An arginine projects from a helix of the target, a DUF6894 domain-containing protein from Bradyrhizobium, and offers a binder both a charged tip and a long aliphatic stem. The site around it mixes hydrophobic side chains with acidic ones. The binder is a 120-residue nanobody (VHH), numbered sequentially rather than by an antibody scheme. Nothing here has been assayed: all structures and effects on binding are model predictions.

Target sequence: MPRFHFHIMDGTDLFDRDGLQLPDVAAAKLEAIRLAGAVLSESRAGSIWQDQPWQMIVNDDPTPNTGLAHFTLTLTVRGSEAPTAT

Starting nanobody: QLQLVESGGGLVQPGGSLRLSCAASGFTFDLLYMAWVRQPHGKGLEYIATISLLDDTKYYSDSVKGRFTISRDNAKNTLYLQMNSLKPEDTAMYYCARLYLPGMLEGSYKGQGTQVTVSS

Predicted starting complex, target first:
């Protein structure tokens, strides 16, 4: 089975050095969604709310910036909070 | 506040069995991985068993495969490690860990540990 590395680039930068064996890219995308949900829910994801992009790079290398990524998941918050009328 | 409290360690003769428990609180138990890791005295950490809390998929290192069984009780927020056919080389501090991905130390949380000693 191919090995996928899930690197989180959110200012704390969590590198997936060991990777996870999954049958294909479709399985890797499902795992990426689960991982994003878990990290954002548990850590409260302060960076995404402070104009810092939340990014996950999924590639075949223990480091995020070597080789070709299979895909990148990017989350940004757009727009503004409703102004306080008072 | 994430808490992991290991228990069940002790002294056992070679060939014996022990069951470790890990009481967990302070996180969403169904979206993460949990693992047992061990550290023999003077050596690095070894990931020995990992479980997906979402779908119950289990992973074992070759050093324990067939002898150790990871399991969980979601109603009690408790992780278990059944250790059978224990060998002297299994002597280590055993830690319960919450992981984002199997084998991922960055962002992980580890308890205080419980000592397992396998000796004649």
């Amino acid at each position: 089975m191919p090995r996928f590395h899930f690197h989180i680039m959110d200012g704390t930068d969590l590198f997936d050095r060991d990777g996870l064996q999954l049958p294909d890219v479709a399985a890797a995308k499902l795992e990426a969604i689960r991982l994003a949900g878990a990290v954002l829910s548990e850590s409260r994801a302060g960076s995404i709310w402070q104009d810092q992009p939340w990014q996950m790079i999924v590639n075949d290398d223990p480091t995020p910036n070597t080789g070709l990524a299979h895909f990148t998941l990017t989350l940004t918050v757009r727009g503004s909070e409703a102004p306080t009328a008072t | 506040q994430l808490q992991l409290v290991e228990s069940g360690g002790g002294l056992v003769q070679p060939g014996g069995s022990l069951r470790l428990s890990c009481a967990a609180s302070g996180f969403t138990f169904d979206l993460l991985y949990m693992a047992w890791v061990r550290q023999p005295h003077g050596k690095g950490l070894e990931y020995i068993a990992t479980i997906s809390l979402l779908d119950d998929t289990k992973y074992y290192s070759d050093s324990v495969k067939g002898r150790f069984t990871i399991s969980r009780d979601n109603a009690k927020n408790t992780l278990y490690l059944q250790m059978n056919s224990l060998k002297p080389e299994d002597t280590a501090m055993y830690y319960c860990a919450r992981l984002y991905l199997p084998g991922m130390l960055e962002g992980s949380y580890k308890g205080q540990g419980t000592q397992v000693t396998v000796s004649s």

At the start, the binder's Leu31, Tyr33 and Leu54 gather around that arginine, Arg34. From CDR3, Tyr100 and Leu101 rest against target Leu35 and its neighbours, while Arg98 forms a salt bridge with target Glu42. Each round mutates the working design, meaning the best variant so far.

Round 1 changes tyrosine 59 to arginine, just past CDR2. The bottom line is that predicted binding is about the same. The tyrosine only grazes target Leu20 and the arginine finds no lasting partner, so little seems to be at stake. The mutation is not kept.

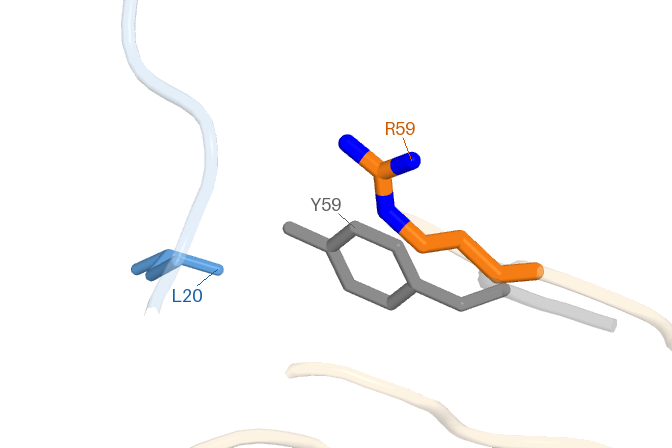
Tyrosine 59 to arginine near target Leu20, with the old side chain gray, the new one orange and the target blue. These views use one predicted model apiece and draw its polar contacts as dashes; the text counts only contacts that most of the models share.

Round 2 changes glycine 107 to leucine in CDR3. The variant shows reduced binding in the model and is dropped. The glycine lies at the edge of contact with target Leu14, and with leucine the binder cannot be placed reliably. A bulky side chain may crowd this spot, or the loop may need glycine's backbone freedom.

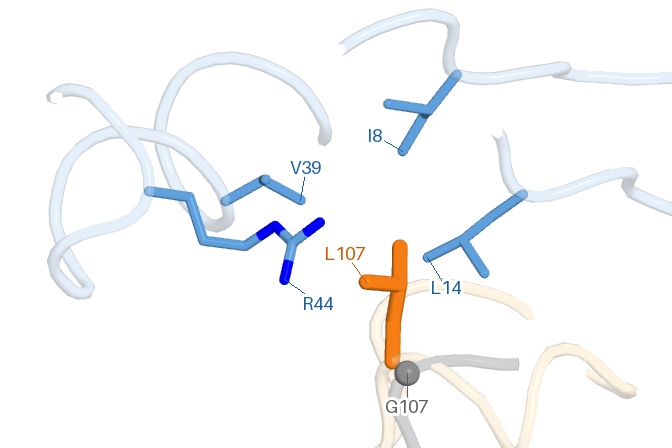
Glycine 107 to leucine, with target Ile8, Leu14, Val39 and Arg44.

Round 3 changes phenylalanine 27 to proline in CDR1. Predicted affinity stays roughly level, and the working design is unchanged. A faint contact with target Glu42 disappears. Elsewhere, binder Tyr33 and Ser52 gain hydrogen bonds to target Arg34 while Tyr100 loses its backbone bond there, and binder Leu31 reaches target Gly37 as Leu101 leaves target Asp16. These shifts may cancel out.

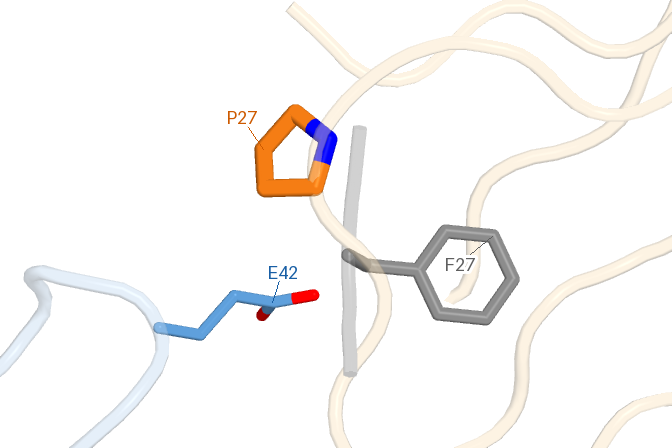
Phenylalanine 27 to proline, with target Glu42.

Round 4 changes tyrosine 100 to arginine and leucine 105 to histidine, both in CDR3. The pair leaves the modelled hold on the target looser and is discarded. Tyr100 lies against target Leu14, Leu35, Val39 and Glu42 and hydrogen-bonds to that glutamate, whereas Leu105 has no regular contact. The variant has no dependable structure. Putting a charge among hydrophobic residues is a plausible cost, but the two mutations are not separated.

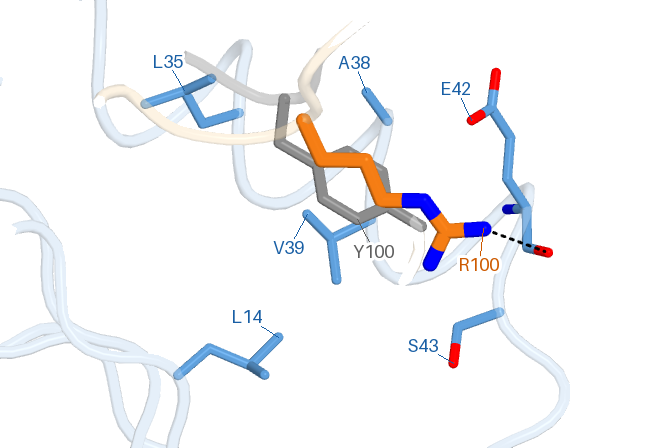
Tyrosine 100 to arginine, with target Leu14, Leu35, Ala38, Val39 and Glu42.

Round 5 changes leucine 31 to valine in CDR1 and leucine 101 to isoleucine in CDR3. The upshot is poorer predicted binding, so both leucines stay. Binder Leu31 touches target Ala38 and makes a backbone hydrogen bond to Arg34, while Leu101 nestles among target Phe6, Asp16, Glu31 and Leu35. Both replacements branch close to the backbone and may fit less well, though the variant's position is too uncertain to blame either.

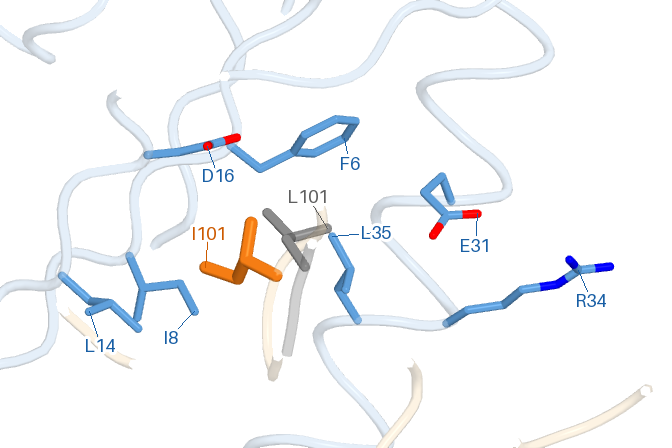
Leucine 101 to isoleucine, with target residues including Phe6, Asp16, Glu31 and Leu35.

Round 6 changes leucine 32 to phenylalanine in CDR1. This variant shows improved computed binding and becomes the working design. The leucine merely skims target Arg34, Ala38 and Glu42, but the ring settles against Ala38 and Glu42, probably filling space that the smaller side chain leaves open. Binder Leu53 also takes over from Leu54 on target Arg34, Met104 meets target Asp16, and Tyr100 gives up its hydrogen bond to target Glu42.

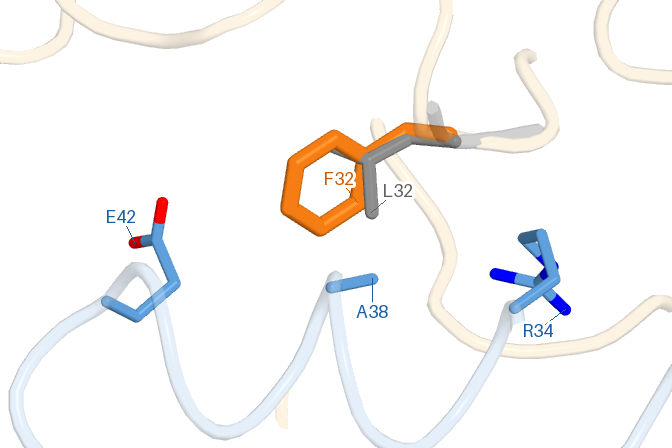
Leucine 32 to phenylalanine, with target Arg34, Ala38 and Glu42.

Round 7 changes phenylalanine 32 to leucine and, in CDR3, glycine 103 to tyrosine. Predicted affinity goes down, and neither is kept. Leucine retains target Ala38 but loses Glu42, and position 103 only brushes target Asp18 with either residue. Binder Tyr100 regains its bond to Glu42 but slips off Ala38, and Leu53 leaves target Arg34. Round 6 suggests that losing the ring is explanation enough; the tyrosine's own effect is unknown.

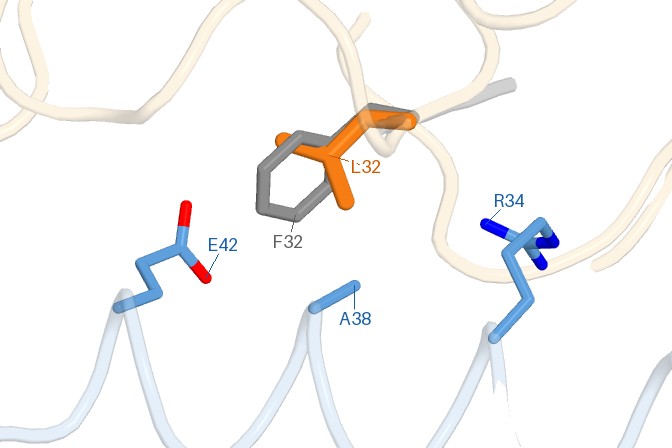
Phenylalanine 32 to leucine, with target Arg34, Ala38 and Glu42.

Round 8 changes leucine 101 to serine. This leaves the predicted hold far looser than in the working design, which keeps its leucine. The model finds no convincing bound arrangement for the variant. A small polar side chain presumably cannot cover target Phe6 and Leu35, or span the distance to Asp16 and Glu31, as leucine does.

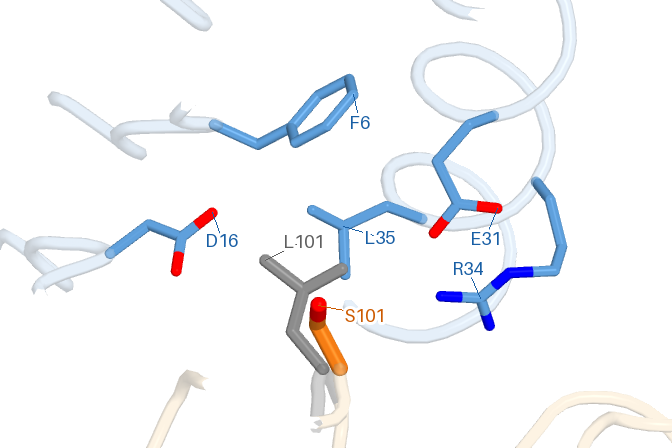
Leucine 101 to serine, with target Phe6, Asp16, Glu31, Arg34 and Leu35.

Round 9 changes arginine 98 to tyrosine at the base of CDR3. The net result is poorer predicted binding, and arginine stays. Tyrosine still hydrogen-bonds to target Glu42 and leans against it, but the salt bridge is gone. A neutral donor appears to be an incomplete substitute for a positive charge opposite this carboxylate.

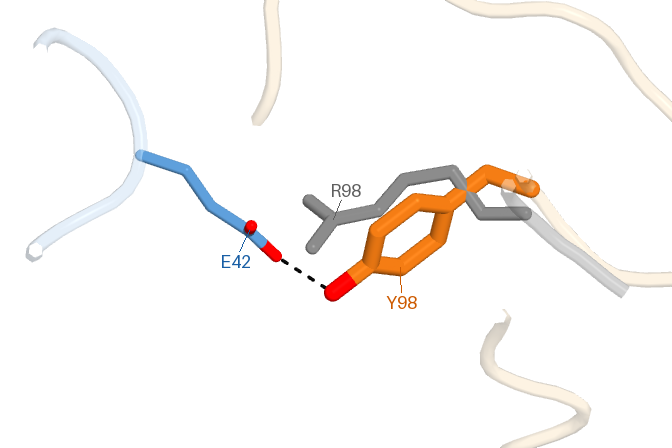
Arginine 98 to tyrosine, with target Glu42.

Round 10 changes leucine 101 to isoleucine and methionine 104 to asparagine, both in CDR3. The variant shows greatly reduced binding in the model and is set aside. In the working design, Leu101 sits by target Phe6 and Leu35 and Met104 rests on target Asp16; where the replacements lie is unclear. Isoleucine 101 is shared with round 5, which casts suspicion on its shape, but neither round tests it alone.

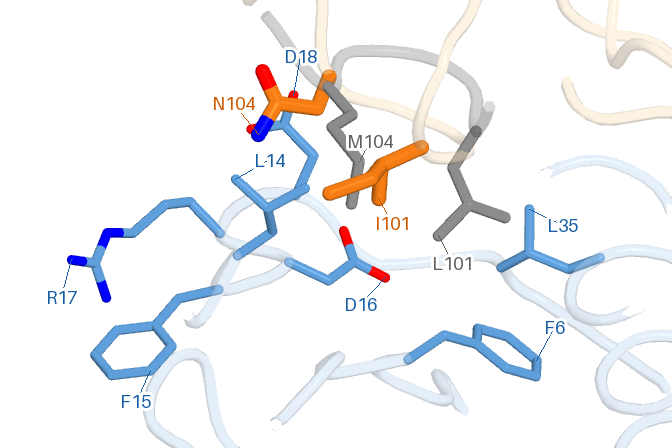
Leucine 101 to isoleucine and methionine 104 to asparagine, with target residues including Phe6, Leu14, Asp16 and Leu35.

Round 11 changes tyrosine 33 to aspartate in CDR1. Predicted affinity falls steeply, so tyrosine remains. Its ring lies along target Glu31 and Arg34, and it hydrogen-bonds to Glu31. No trustworthy complex emerges with aspartate, which probably forfeits that packing while bringing a negative charge near the glutamate.

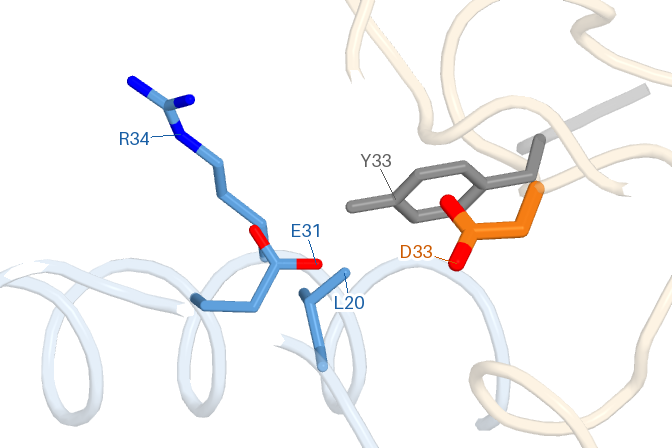
Tyrosine 33 to aspartate, with target Leu20, Glu31 and Arg34.

Round 12 changes leucine 53 to glycine in CDR2 and glutamate 106 to serine in CDR3. Together they leave the modelled hold tighter, and both enter the working design. Position 53 lets go of target Arg34, and binder Leu54 returns to it. Where the glutamate hardly reaches target Leu14 and Phe15, serine fits against Leu14. Removing a negative charge near an acidic target loop may help, as may a more flexible CDR2, but the credit cannot be divided.

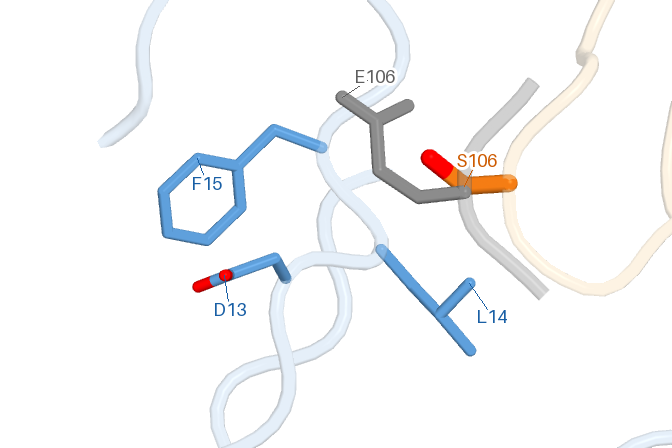
Glutamate 106 to serine, with target Asp13, Leu14 and Phe15.

Round 13 changes phenylalanine 27 to tyrosine and tyrosine 100 to valine. The bottom line is much poorer predicted binding, and the pair is dropped. Phe27 is marginal to target Glu42, whereas Tyr100 spreads across target Leu14, Leu35, Ala38, Val39 and Glu42. The short valine is therefore the likelier cause, although it is not tested separately and the variant's contacts are unresolved.

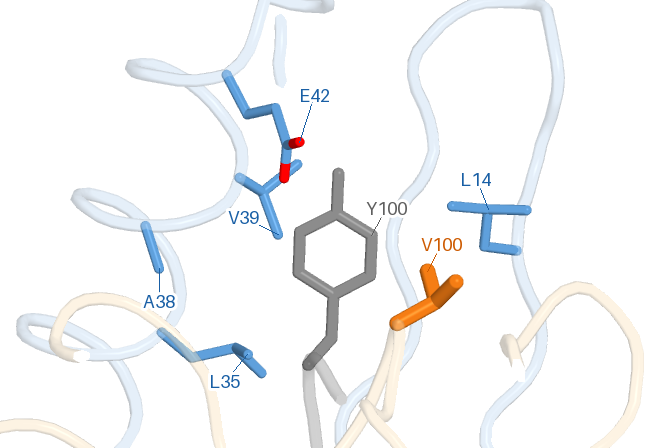
Tyrosine 100 to valine, with target Leu14, Leu35, Ala38, Val39 and Glu42.

Round 14 changes threonine 28 to isoleucine in CDR1. The variant shows improved predicted binding and is carried forward. Threonine makes no consistent contact, and isoleucine only just reaches target Ser41. So light a touch does not explain the gain.

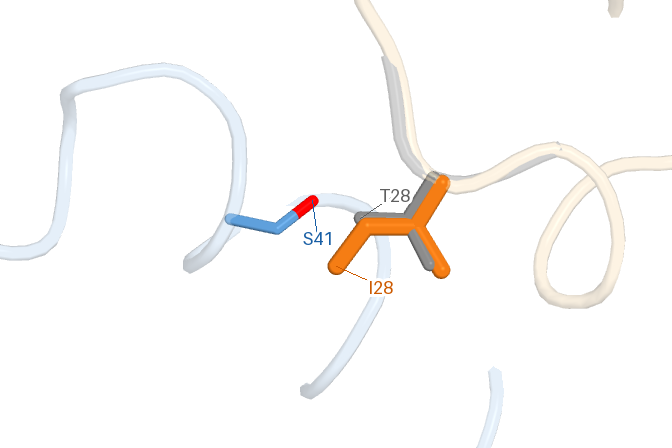
Threonine 28 to isoleucine, with target Ser41.

Round 15 changes leucine 54 to alanine in CDR2 and leucine 101 to serine. Computed affinity drops sharply, and both leucines are retained. Alanine loses the contact with target Arg34. Serine abandons target Phe6, Asp16 and Leu35 and only grazes Glu31 and Arg34, while binder Tyr33 also comes away from target Glu31. Serine alone produces a large loss in round 8, so the alanine's share is uncertain.

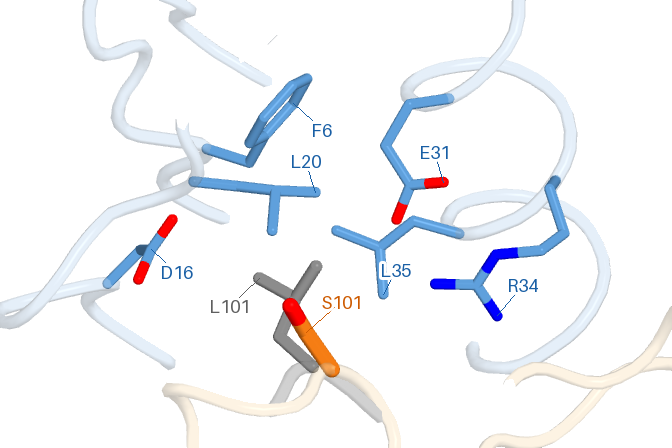
Leucine 101 to serine, with target Phe6, Asp16, Leu20, Glu31, Arg34 and Leu35.

Round 16 changes tyrosine 100 to leucine. The mutation leaves the predicted hold far looser and is not adopted. Leucine preserves the backbone hydrogen bond to target Arg34 and still meets Leu35 and Val39, but it misses Leu14 and Ala38. Hydrophobicity alone seems insufficient here without the breadth of the ring.

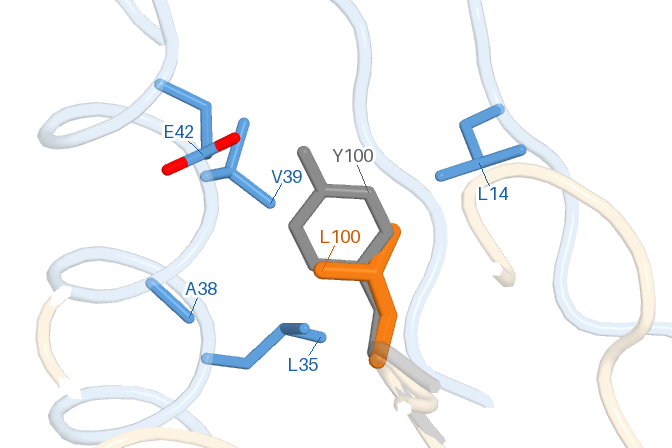
Tyrosine 100 to leucine, with target Leu14, Leu35, Ala38, Val39 and Glu42.

The best design overall is the one from round 14, combining threonine 28 to isoleucine, leucine 32 to phenylalanine, leucine 53 to glycine and glutamate 106 to serine. It ranks far above the start in predicted binding, and its interface is modelled with moderate confidence.

Final nanobody: QLQLVESGGGLVQPGGSLRLSCAASGFIFDLFYMAWVRQPHGKGLEYIATISGLDDTKYYSDSVKGRFTISRDNAKNTLYLQMNSLKPEDTAMYYCARLYLPGMLSGSYKGQGTQVTVSS

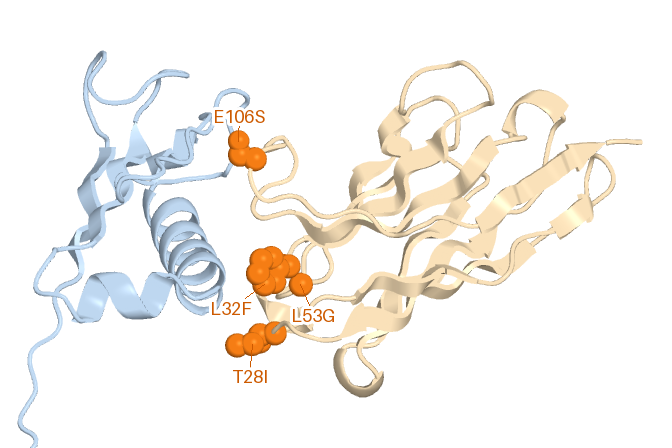
The whole final complex, with the target pale blue, the binder pale orange and the side chains that differ from the start as orange spheres.

Against this target, the predictions favor a binder that covers the hydrophobic patch with Tyr100 and Leu101: a broad ring across target Leu14, Leu35, Ala38 and Val39, and a leucine against target Phe6 and Leu35. They also favor Tyr33 as a hydrogen-bonding ring by target Glu31 and Arg34, Phe32 over target Ala38 and Glu42, and a positive Arg98 facing that same Glu42. At the binder's margins they prefer Ile28, and Gly53 with Ser106 as a pair. The changes they argue against are an aliphatic side chain in place of the ring at 100, a small polar residue at 101, an acid at 33, loss of the charge at 98 and bulk at 107. Arginine at 100 and isoleucine at 101 also look unfavorable, though both are seen only alongside other mutations.